# Editing a minibinder against a SEFIR domain-containing protein

The target is a SEFIR domain-containing protein from Hexacorallia.

Target sequence: MADKTTLLLFTKDQEENAEKLRTVLESEGEVFVLDLADIAIRGLSLKDEIRTGCDCTVLICSSEATRLINEEESYVFVTKGGQEVNFDGKVISNVLKEDDGKLRRKIIPVSFVELPSVLHGAGTRRKDRQSAISFEINQGEVTEVMLEGDILQSLIDAIKTVYK

Starting binder: MKKIQIVILPEWVLEALANGDMDEETEELIDAMFKIAADMGDPGLFASMSREEAEEYVREWKEENQ

This is the structural model for those sequences.
């Protein structure tokens, strides 16, 4: 059945990471994704989409998202595409409690984590490798989100498991 | 260059969020889980662990890596 959907929830500070994740889920995993902009544009209910509209929810548990959920606070922001959206911490908190926590089985909590500094590596560094790393740092900071291979497949497998 | 990795968290993290139980001990455990899963390149390392299993894994990891 090819009609399953995954809701992707995130706050503004995670928008670039979430966009990269959505792209690879759609292209590599054949996962159809909705986000808060889709909810706003289509006039959908966040609560209803988490409960029944989407088959799975991936929640990016950044510090900001975690705080909003714990404090049951709304956060309105504007996406890169200009769409106003609301990360509604109260709705998400209530869904997590609903039906004695039964809906949590449909929700995959994830986090984006910065890897340790490449300057210290796993033990040994060569002079030429150190120089290349220093050059990139001196020309500005470049961010790479590791969303390929076994890493991506683990998340796709988790989503597909929820779909069952 | 900054490298960012995704890590999959276990369901009991959602329970902690739901109950407002993100005390210091819980936050420290989750932070350690993030670091370990990312360092090992295994985003699902903790995904199926209970809290108790995660605590034991983190304790053993710290003893072997400190």
């Amino acid at each position: 059945m090819a009609d399953k959907t995954t809701l992707l929830l995130f706050t503004k500070d995670q928008e670039e990471n979430a966009e990269k994740l959505r792209t690879v889920l759609e292209s590599e995993g054949e996962v159809f994704v909705l986000d808060l902009a889709d909810i706003a544009i289509r006039g959908l209910s966040l609560k209803d989409e988490i409960r029944t509209g989407c088959d799975c929810t991936v929640l990016i548990c950044s510090s900001e998202a975690t705080r909003l959920i714990n404090e049951e606070e709304s956060y309105v922001f504007v996406t890169k595409g200009g769409q106003e959206v609301n990360f509604d911490g109260k709705v998400i908190s209530n869904v997590l409690k609903e039906d004695d926590g039964k809906l949590r089985r449909k929700i995959i909590p994830v986090s984006f984590v910065e890897l340790p500094s490449v300057l210290h590596g796993a033990g040994t560094r060569r002079k030429d490798r150190q120089s290349a790393i220093s050059f990139e740092i001196n020309q500005g900071e470049v961010t790479e989100v590791m969303l390929e291979g076994d890493i991506l497949q683990s998340l796709i497998d988790a989503i597909k498991t929820v779909y069952k | 260059m900054k490298k960012i990795q995704i890590v999959i968290l276990p369901e009991w993290v959602l329970e902690a969020l739901a109950n407002g139980d993100m005390d210091e001990e819980t936050e420290e455990l989750i932070d350690a889980m993030f670091k370990i899963a990312a360092d090992m390149g295994d985003p699902g390392l903790f995904a199926s662990m209970s809290r108790e299993e995660a605590e034991e894994y983190v304790r053993e990891w710290k003893e072997e890596n400190q």

Every structure here is a computed model of the two proteins together, and every outcome is a prediction rather than a measurement.

## The first helix, the loop after it and the strand

Round 1. What do L17M, in the binder's first helix, and D21E, in the following loop, do to the starting design?

Result: Computed binding goes up. L17 touches only the target's T66, whereas the longer, flexible methionine also reaches C61 and I69. D21 has no steady partner, but E21 makes a backbone hydrogen bond to target N70. Binder A18 gains contacts with target S93 and K97, and binder E11 forms a salt bridge with target R104. Neither edit can be credited alone. Both enter the template, the best design so far, on which each new round is built.

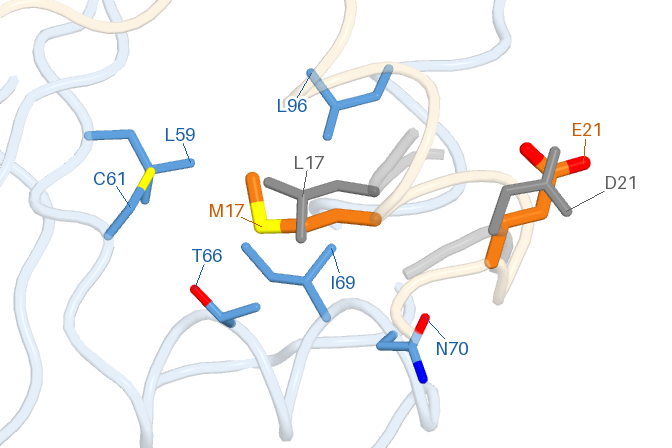
L17M and D21E near target C61, T66, I69 and N70, with old side chains in gray, new ones in orange and target residues in blue. Only one of the repeated predictions is pictured each time, with dashes for its possible hydrogen bonds; the text follows the consensus of the predictions, so the two can differ.

Round 2. How does the template respond to I4T in its strand and L14Y in its first helix?

Result: The pair is expected to hurt badly. In the template, I4 lies against target F112, T143 and V145, and L14 sits among target L96, R104, I107 and P109. The variant cannot be placed reliably, so lost hydrophobic surface at position 4 and crowding at position 14 are only possible causes. The template stands.

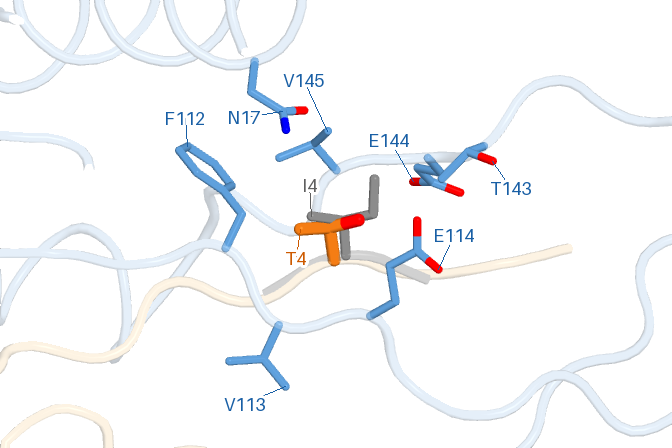
I4T beside target F112, T143 and V145.

Round 3. What follows from M22R in the binder's loop?

Result: Computed binding goes down. M22 rests on target T66 and N70, with a backbone hydrogen bond to N70, while arginine only grazes N70. A charged side chain seems to settle here less readily than methionine, which stays.

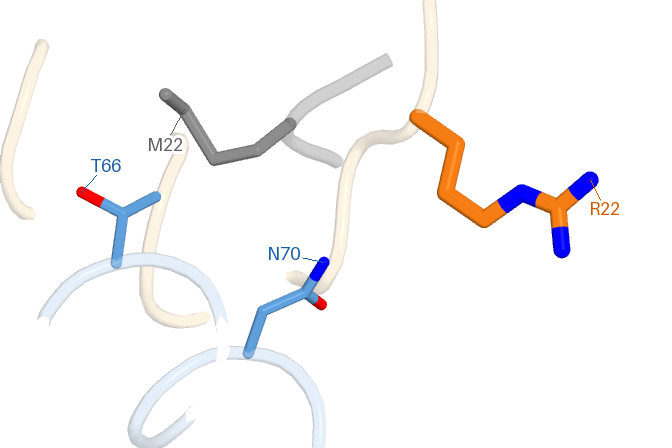
M22R beside target T66 and N70.

## The strand and the N-terminus

Round 4. What happens when the binder's strand takes K2M and I6L?

Result: Computed binding is about the same. M2 keeps the backbone hydrogen bonds to target V142 and E144. L6 stays against target V110, F112 and L147, trading L21 for I151 and L155, which suggests that this pocket accepts either aliphatic shape. Neither edit is carried forward.

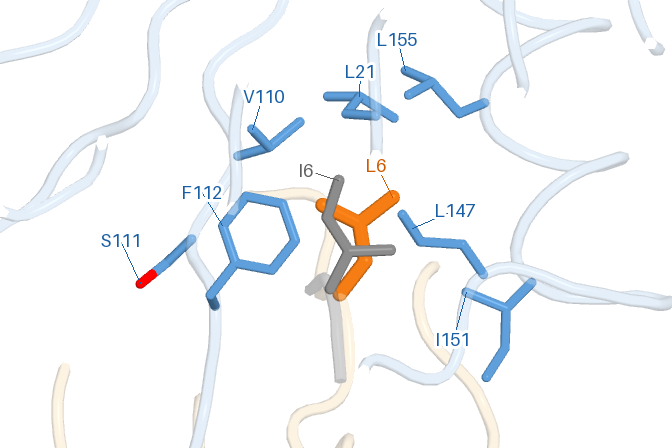
I6L among target L21, V110, F112, L147, I151 and L155.

Round 5. How does M1A, at the binder's N-terminus, fare?

Result: It is expected to make little difference. Alanine keeps contact with target E144 but not V142, and binder K2 loses its backbone hydrogen bonds to both. The contacts do not explain why these losses cost so little. The template keeps M1.

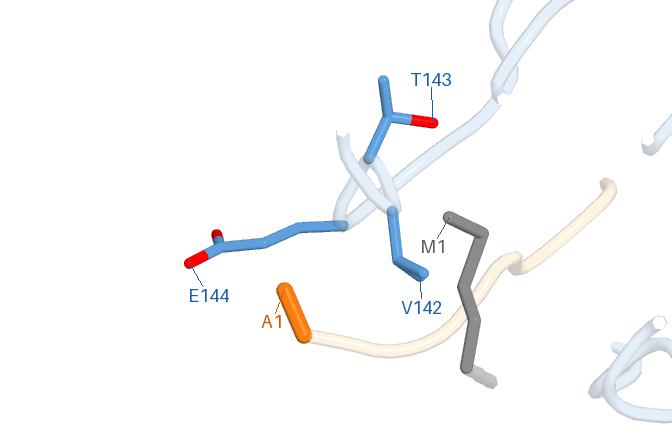
M1A near target V142, T143 and E144, with the old binder laid onto the new pose.

Round 6. What is the effect of V7F in the binder's strand?

Result: The edit is expected to help. Like valine, phenylalanine pairs its backbone with target S111 and leans on V113, but the ring may cover that hydrophobic side chain more fully. The surroundings adjust too: binder I6 and I8 now touch target I151, while binder Q5 moves from target I151 to L115. F7 joins the template.

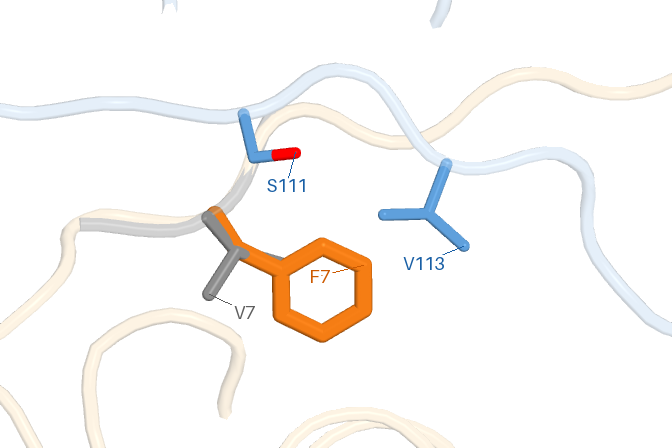
V7F beside target S111 and V113.

## The helices and the adjoining strand

Round 7. What comes of M17L with A18M, both in the binder's first helix?

Result: Computed binding drops sharply. Back at leucine, position 17 keeps target T66 but loses C61 and I69. M18 extends to target R104 and gives up the backbone hydrogen bond to S93, and binder E11 loses its salt bridge with that arginine. Shorter reach at 17, extra bulk at 18 or both could be responsible. Neither is kept.

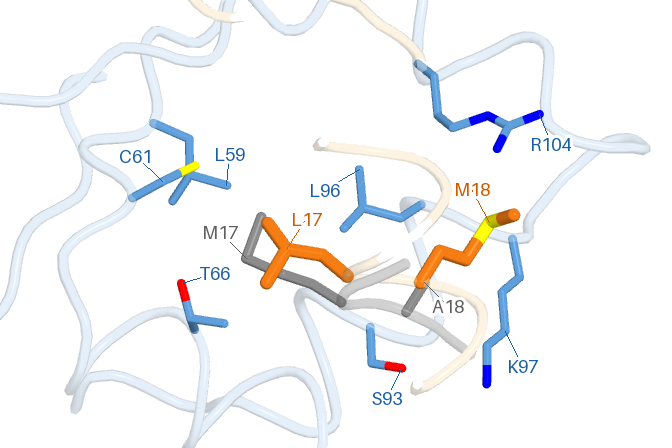
M17L and A18M near target C61, T66, S93, L96, K97 and R104.

Round 8. How do I6Y in the strand and A18Y in the first helix change the prediction?

Result: Together they are expected to hurt greatly. Y6 hydrogen-bonds to the backbone of target I151 but loses L21 and L147. Y18 leaves target S93 and K97 for L59, T66 and I69. The whole binder shifts, suggesting that one or both rings are too large for the original fit. The template is unchanged.

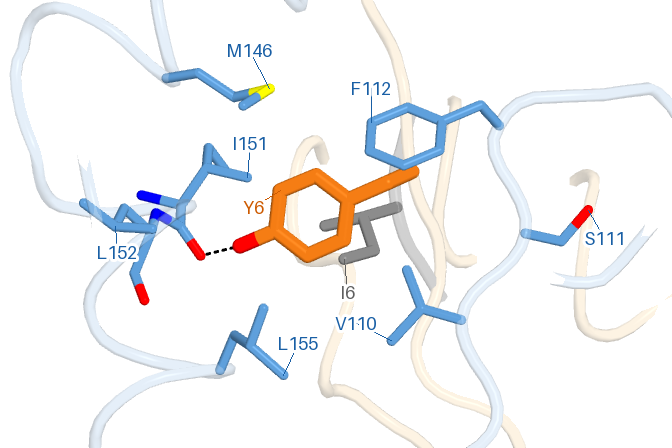
I6Y among target V110, F112, I151 and L155.

Round 9. What about E11F in the binder's first helix and A38V in its second?

Result: Computed binding goes far down. F11 still touches target R104 but cannot form glutamate's salt bridge, and binder A18 loses target S93 and K97. V38 sits more firmly against target L115 than alanine does. The lost charge pairing is a plausible cause, though the edits are not tested apart. Both are dropped.

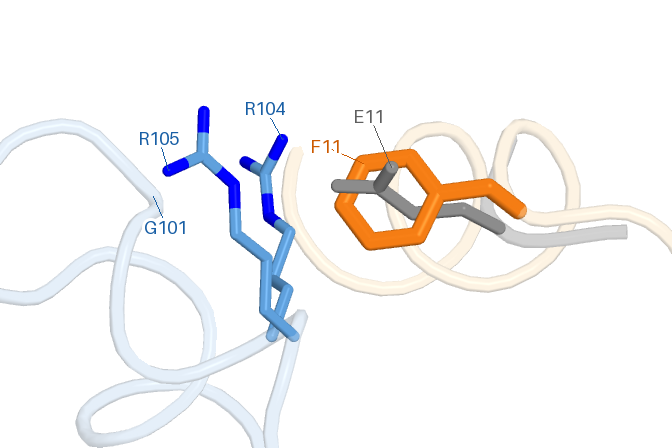
E11F near target G101, R104 and R105.

Round 10. What does L14F do in the binder's first helix?

Result: This single edit is expected to hurt a great deal. The ring keeps target L96 and P109 but exchanges R104 and I107 for L59 and C61. In the strand, binder I6 and I8 lose target I151. The pocket appears to need leucine's shape as well as its hydrophobicity, and L14 remains.

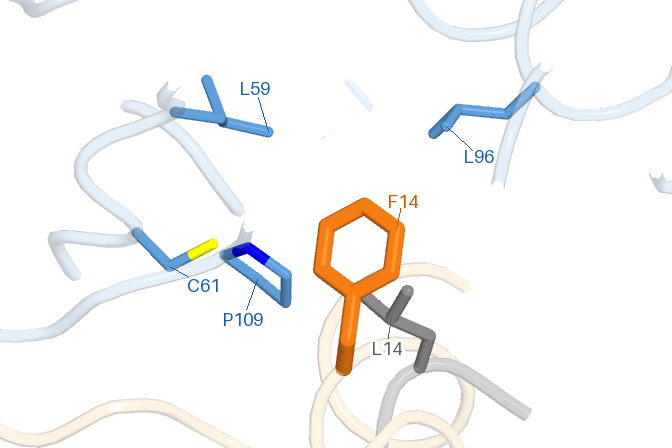
L14F among target L59, C61, L96 and P109, with the old binder laid onto the new pose.

## The strand and the contacts around target T66

Round 11. Where do M1L at the N-terminus and Q5Y in the strand take the design?

Result: Computed binding falls steeply. Y5 keeps glutamine's contacts with target V113 and L115 and adds M146 and I151, while binder I8 loses its contact with the latter. L1 leaves target E144, and its backbone hydrogen bond moves from N138 to S117. These exchanges do not clearly explain so large a fall. Neither edit is retained.

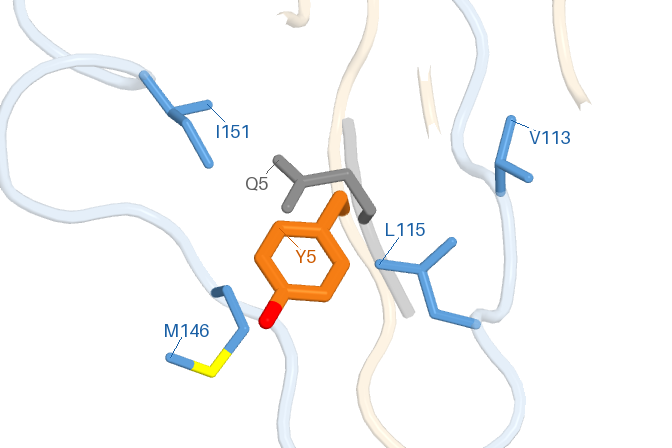
Q5Y beside target V113, L115, M146 and I151.

Round 12. How does K2H in the strand work out alongside M17T in the first helix?

Result: The combination is expected to hurt severely. H2 gains a hydrogen bond to target E114 but loses T143. T17 keeps target T66 and I69 yet no longer reaches C61. Round 7 also loses that contact, hinting that methionine's length matters, although neither round isolates it. The template carries on as before.

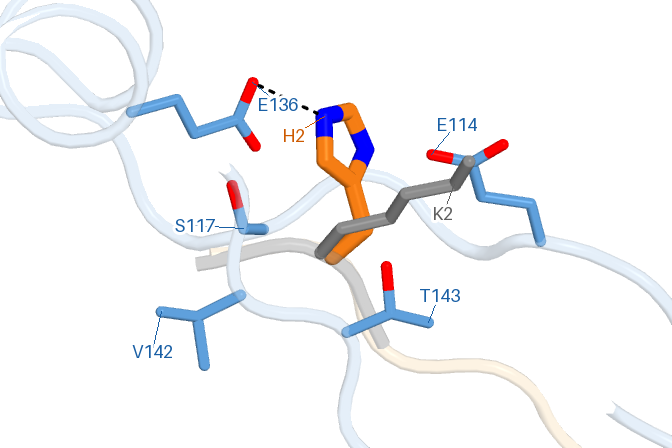
K2H near target E114, V142 and T143.

Round 13. What does K2N do by itself in the binder's strand?

Result: Computed binding decreases. Asparagine hydrogen-bonds to target E114 but loses lysine's contact with T143 and its backbone pairing with V142. Since methionine is tolerated here in round 4, a long side chain may matter more than a positive charge. K2 stays.

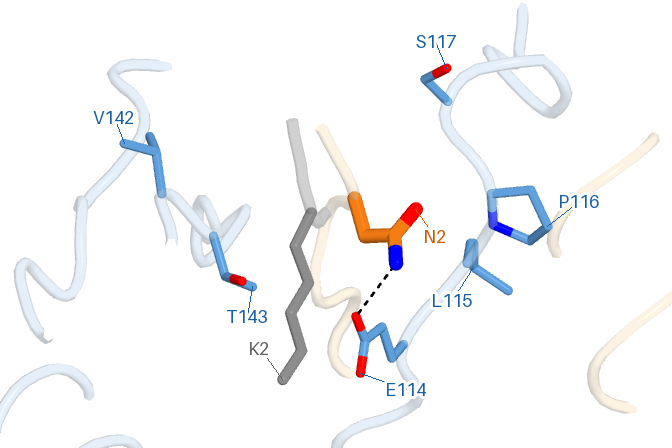
K2N near target E114, V142 and T143.

Round 14. What is the outcome of M22G in the binder's loop?

Result: Computed binding goes down by a wide margin. Glycine holds neither of methionine's target partners, T66 and N70. The backbone hydrogen bonds from binder E21 to target N70 and from binder A18 to target S93 also vanish. M22 probably anchors this whole stretch, and it remains in the template.

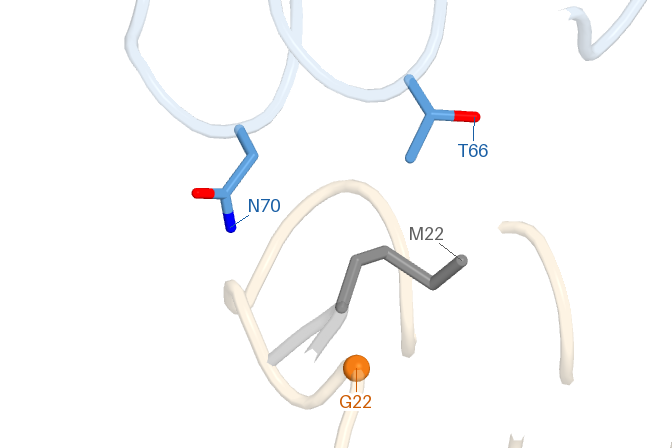
M22G beside target T66 and N70.

Round 15. How does the binder's strand take to Q5R and I6H?

Result: These edits are expected to hurt heavily. In the template, Q5 pairs with the backbone of target V113, and I6 fills a hydrophobic pocket around target V110, F112 and L147. The variant has no dependable modelled position, so a penalty for burying polar histidine is only a guess. Both edits are set aside.

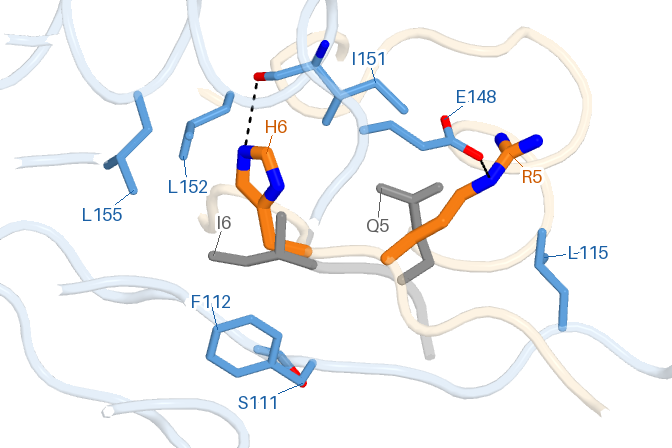
Q5R and I6H near target F112, L115, I151 and L155.

Round 16. What do K3S in the strand and A18S in the first helix bring?

Result: The two serines are expected to hurt. S3 keeps its backbone bond to target L115 but loses lysine's packing against that residue and its salt bridge with E144. S18 preserves alanine's contacts and adds a backbone hydrogen bond to target K97. This points toward position 3 without proving it. Neither edit goes forward.

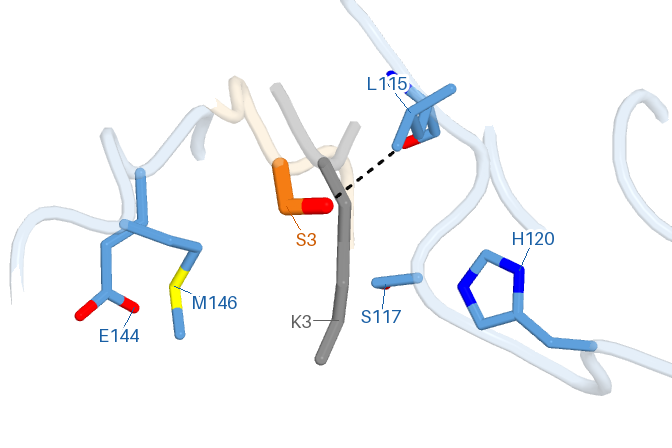
K3S near target L115, E144 and M146.

Round 17. How does the loop edit M22R behave now that the template carries F7?

Result: Computed binding goes down sharply. This time arginine touches and hydrogen-bonds to target T66, but it loses N70. As with glycine, binder A18 and E21 lose their backbone bonds to the target. Length alone apparently cannot replace methionine's uncharged packing, and M22 is kept.

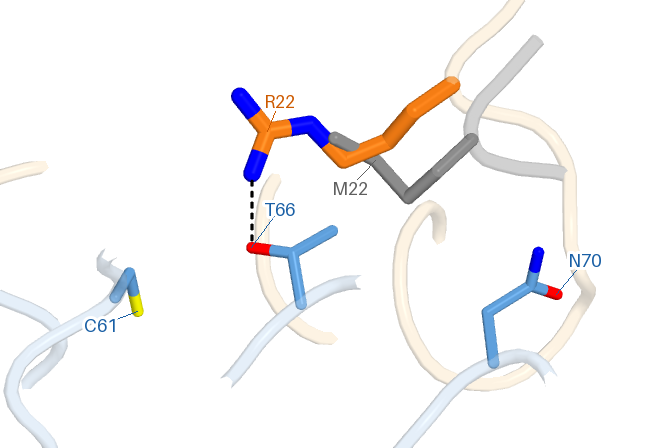
M22R near target C61, T66 and N70.

## The two ends of the strand and the first helix

Round 18. What happens with K3Y and I4P in the binder's strand?

Result: A large loss of binding is predicted. Y3 leaves target L115, E144 and M146 and only brushes E148. P4 touches target K20 and F112 but lacks isoleucine's backbone pairing with E144 and M146, and the binder shifts. Proline has no amide hydrogen to donate, so it plausibly disrupts the strand, though tyrosine may contribute. The template holds.

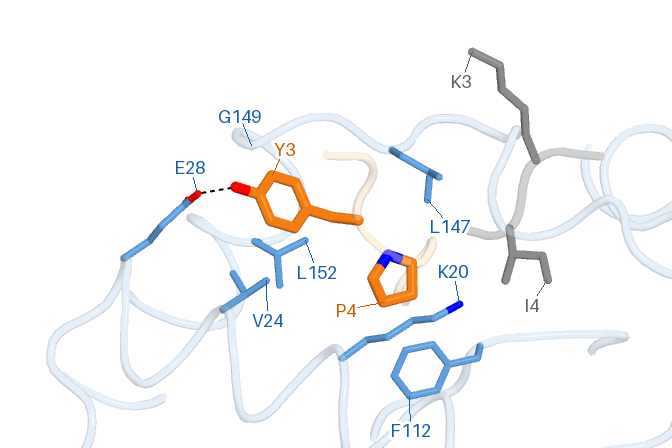
K3Y and I4P near target K20, F112 and L147, with the old binder laid onto the new pose.

Round 19. What results from M1R at the N-terminus and L14D in the first helix?

Result: The pair is expected to hurt strongly. The template's M1 lies on target V142 and E144, and its L14 occupies the pocket lined by target L96, I107 and P109. No trustworthy arrangement emerges for the variant. A charge in that largely hydrophobic pocket is a likely but unconfirmed cause, and neither edit is adopted.

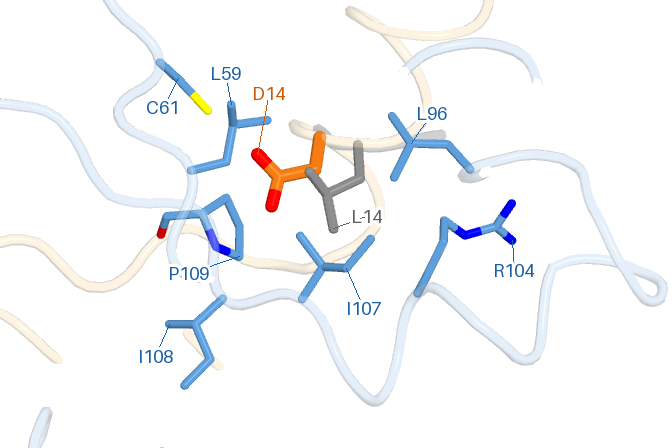
L14D among target L96, R104, I107 and P109, with the variant laid onto the earlier design's pose.

## The whole interface

The best design is the template from round 6, carrying V7F, L17M and D21E. Its computed binding is far better than that of the start, and its interface is modelled with confidence.

Final binder: MKKIQIFILPEWVLEAMANGEMDEETEELIDAMFKIAADMGDPGLFASMSREEAEEYVREWKEENQ

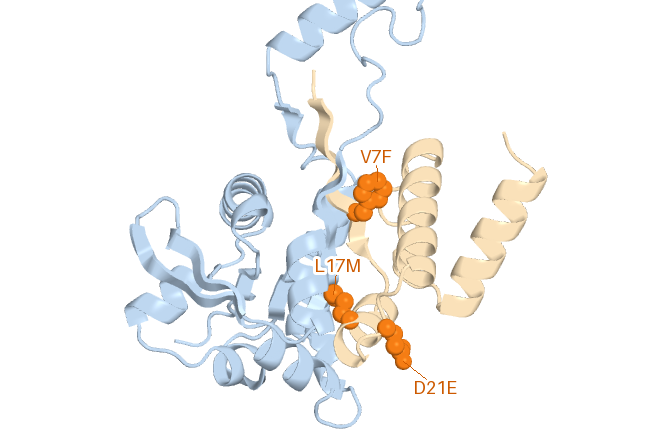
The final complex, with the target in pale blue, the binder in pale orange and side chains that differ from the start as orange spheres.

The predictions favor a binder strand whose backbone pairs with target P109, S111, V113 and L115 on one side and V142, E144 and M146 on the other. Along that strand they favor aliphatic side chains at binder positions 4 and 6, and phenylalanine over valine at 7. Long side chains appear to suit positions 2 and 3, where binder K3 can pair with target E144.

In the binder's first helix and loop, the clearest predicted preferences are leucine at 14, against target L96 and P109, and methionine at 22, against target T66 and N70. Paired edits also suggest glutamate at 11 for target R104, methionine at 17 to reach target C61, a small alanine at 18 and glutamate at 21.

The predictions disfavor an aromatic ring at binder position 14, glycine or arginine at 22, and asparagine at 2. With less certainty, they argue against proline in the strand, polar side chains in the pockets at 4, 6 and 14, and bulk at 18. Across these variants, a new hydrogen bond seldom makes up for lost packing or broken backbone pairing in computed binding.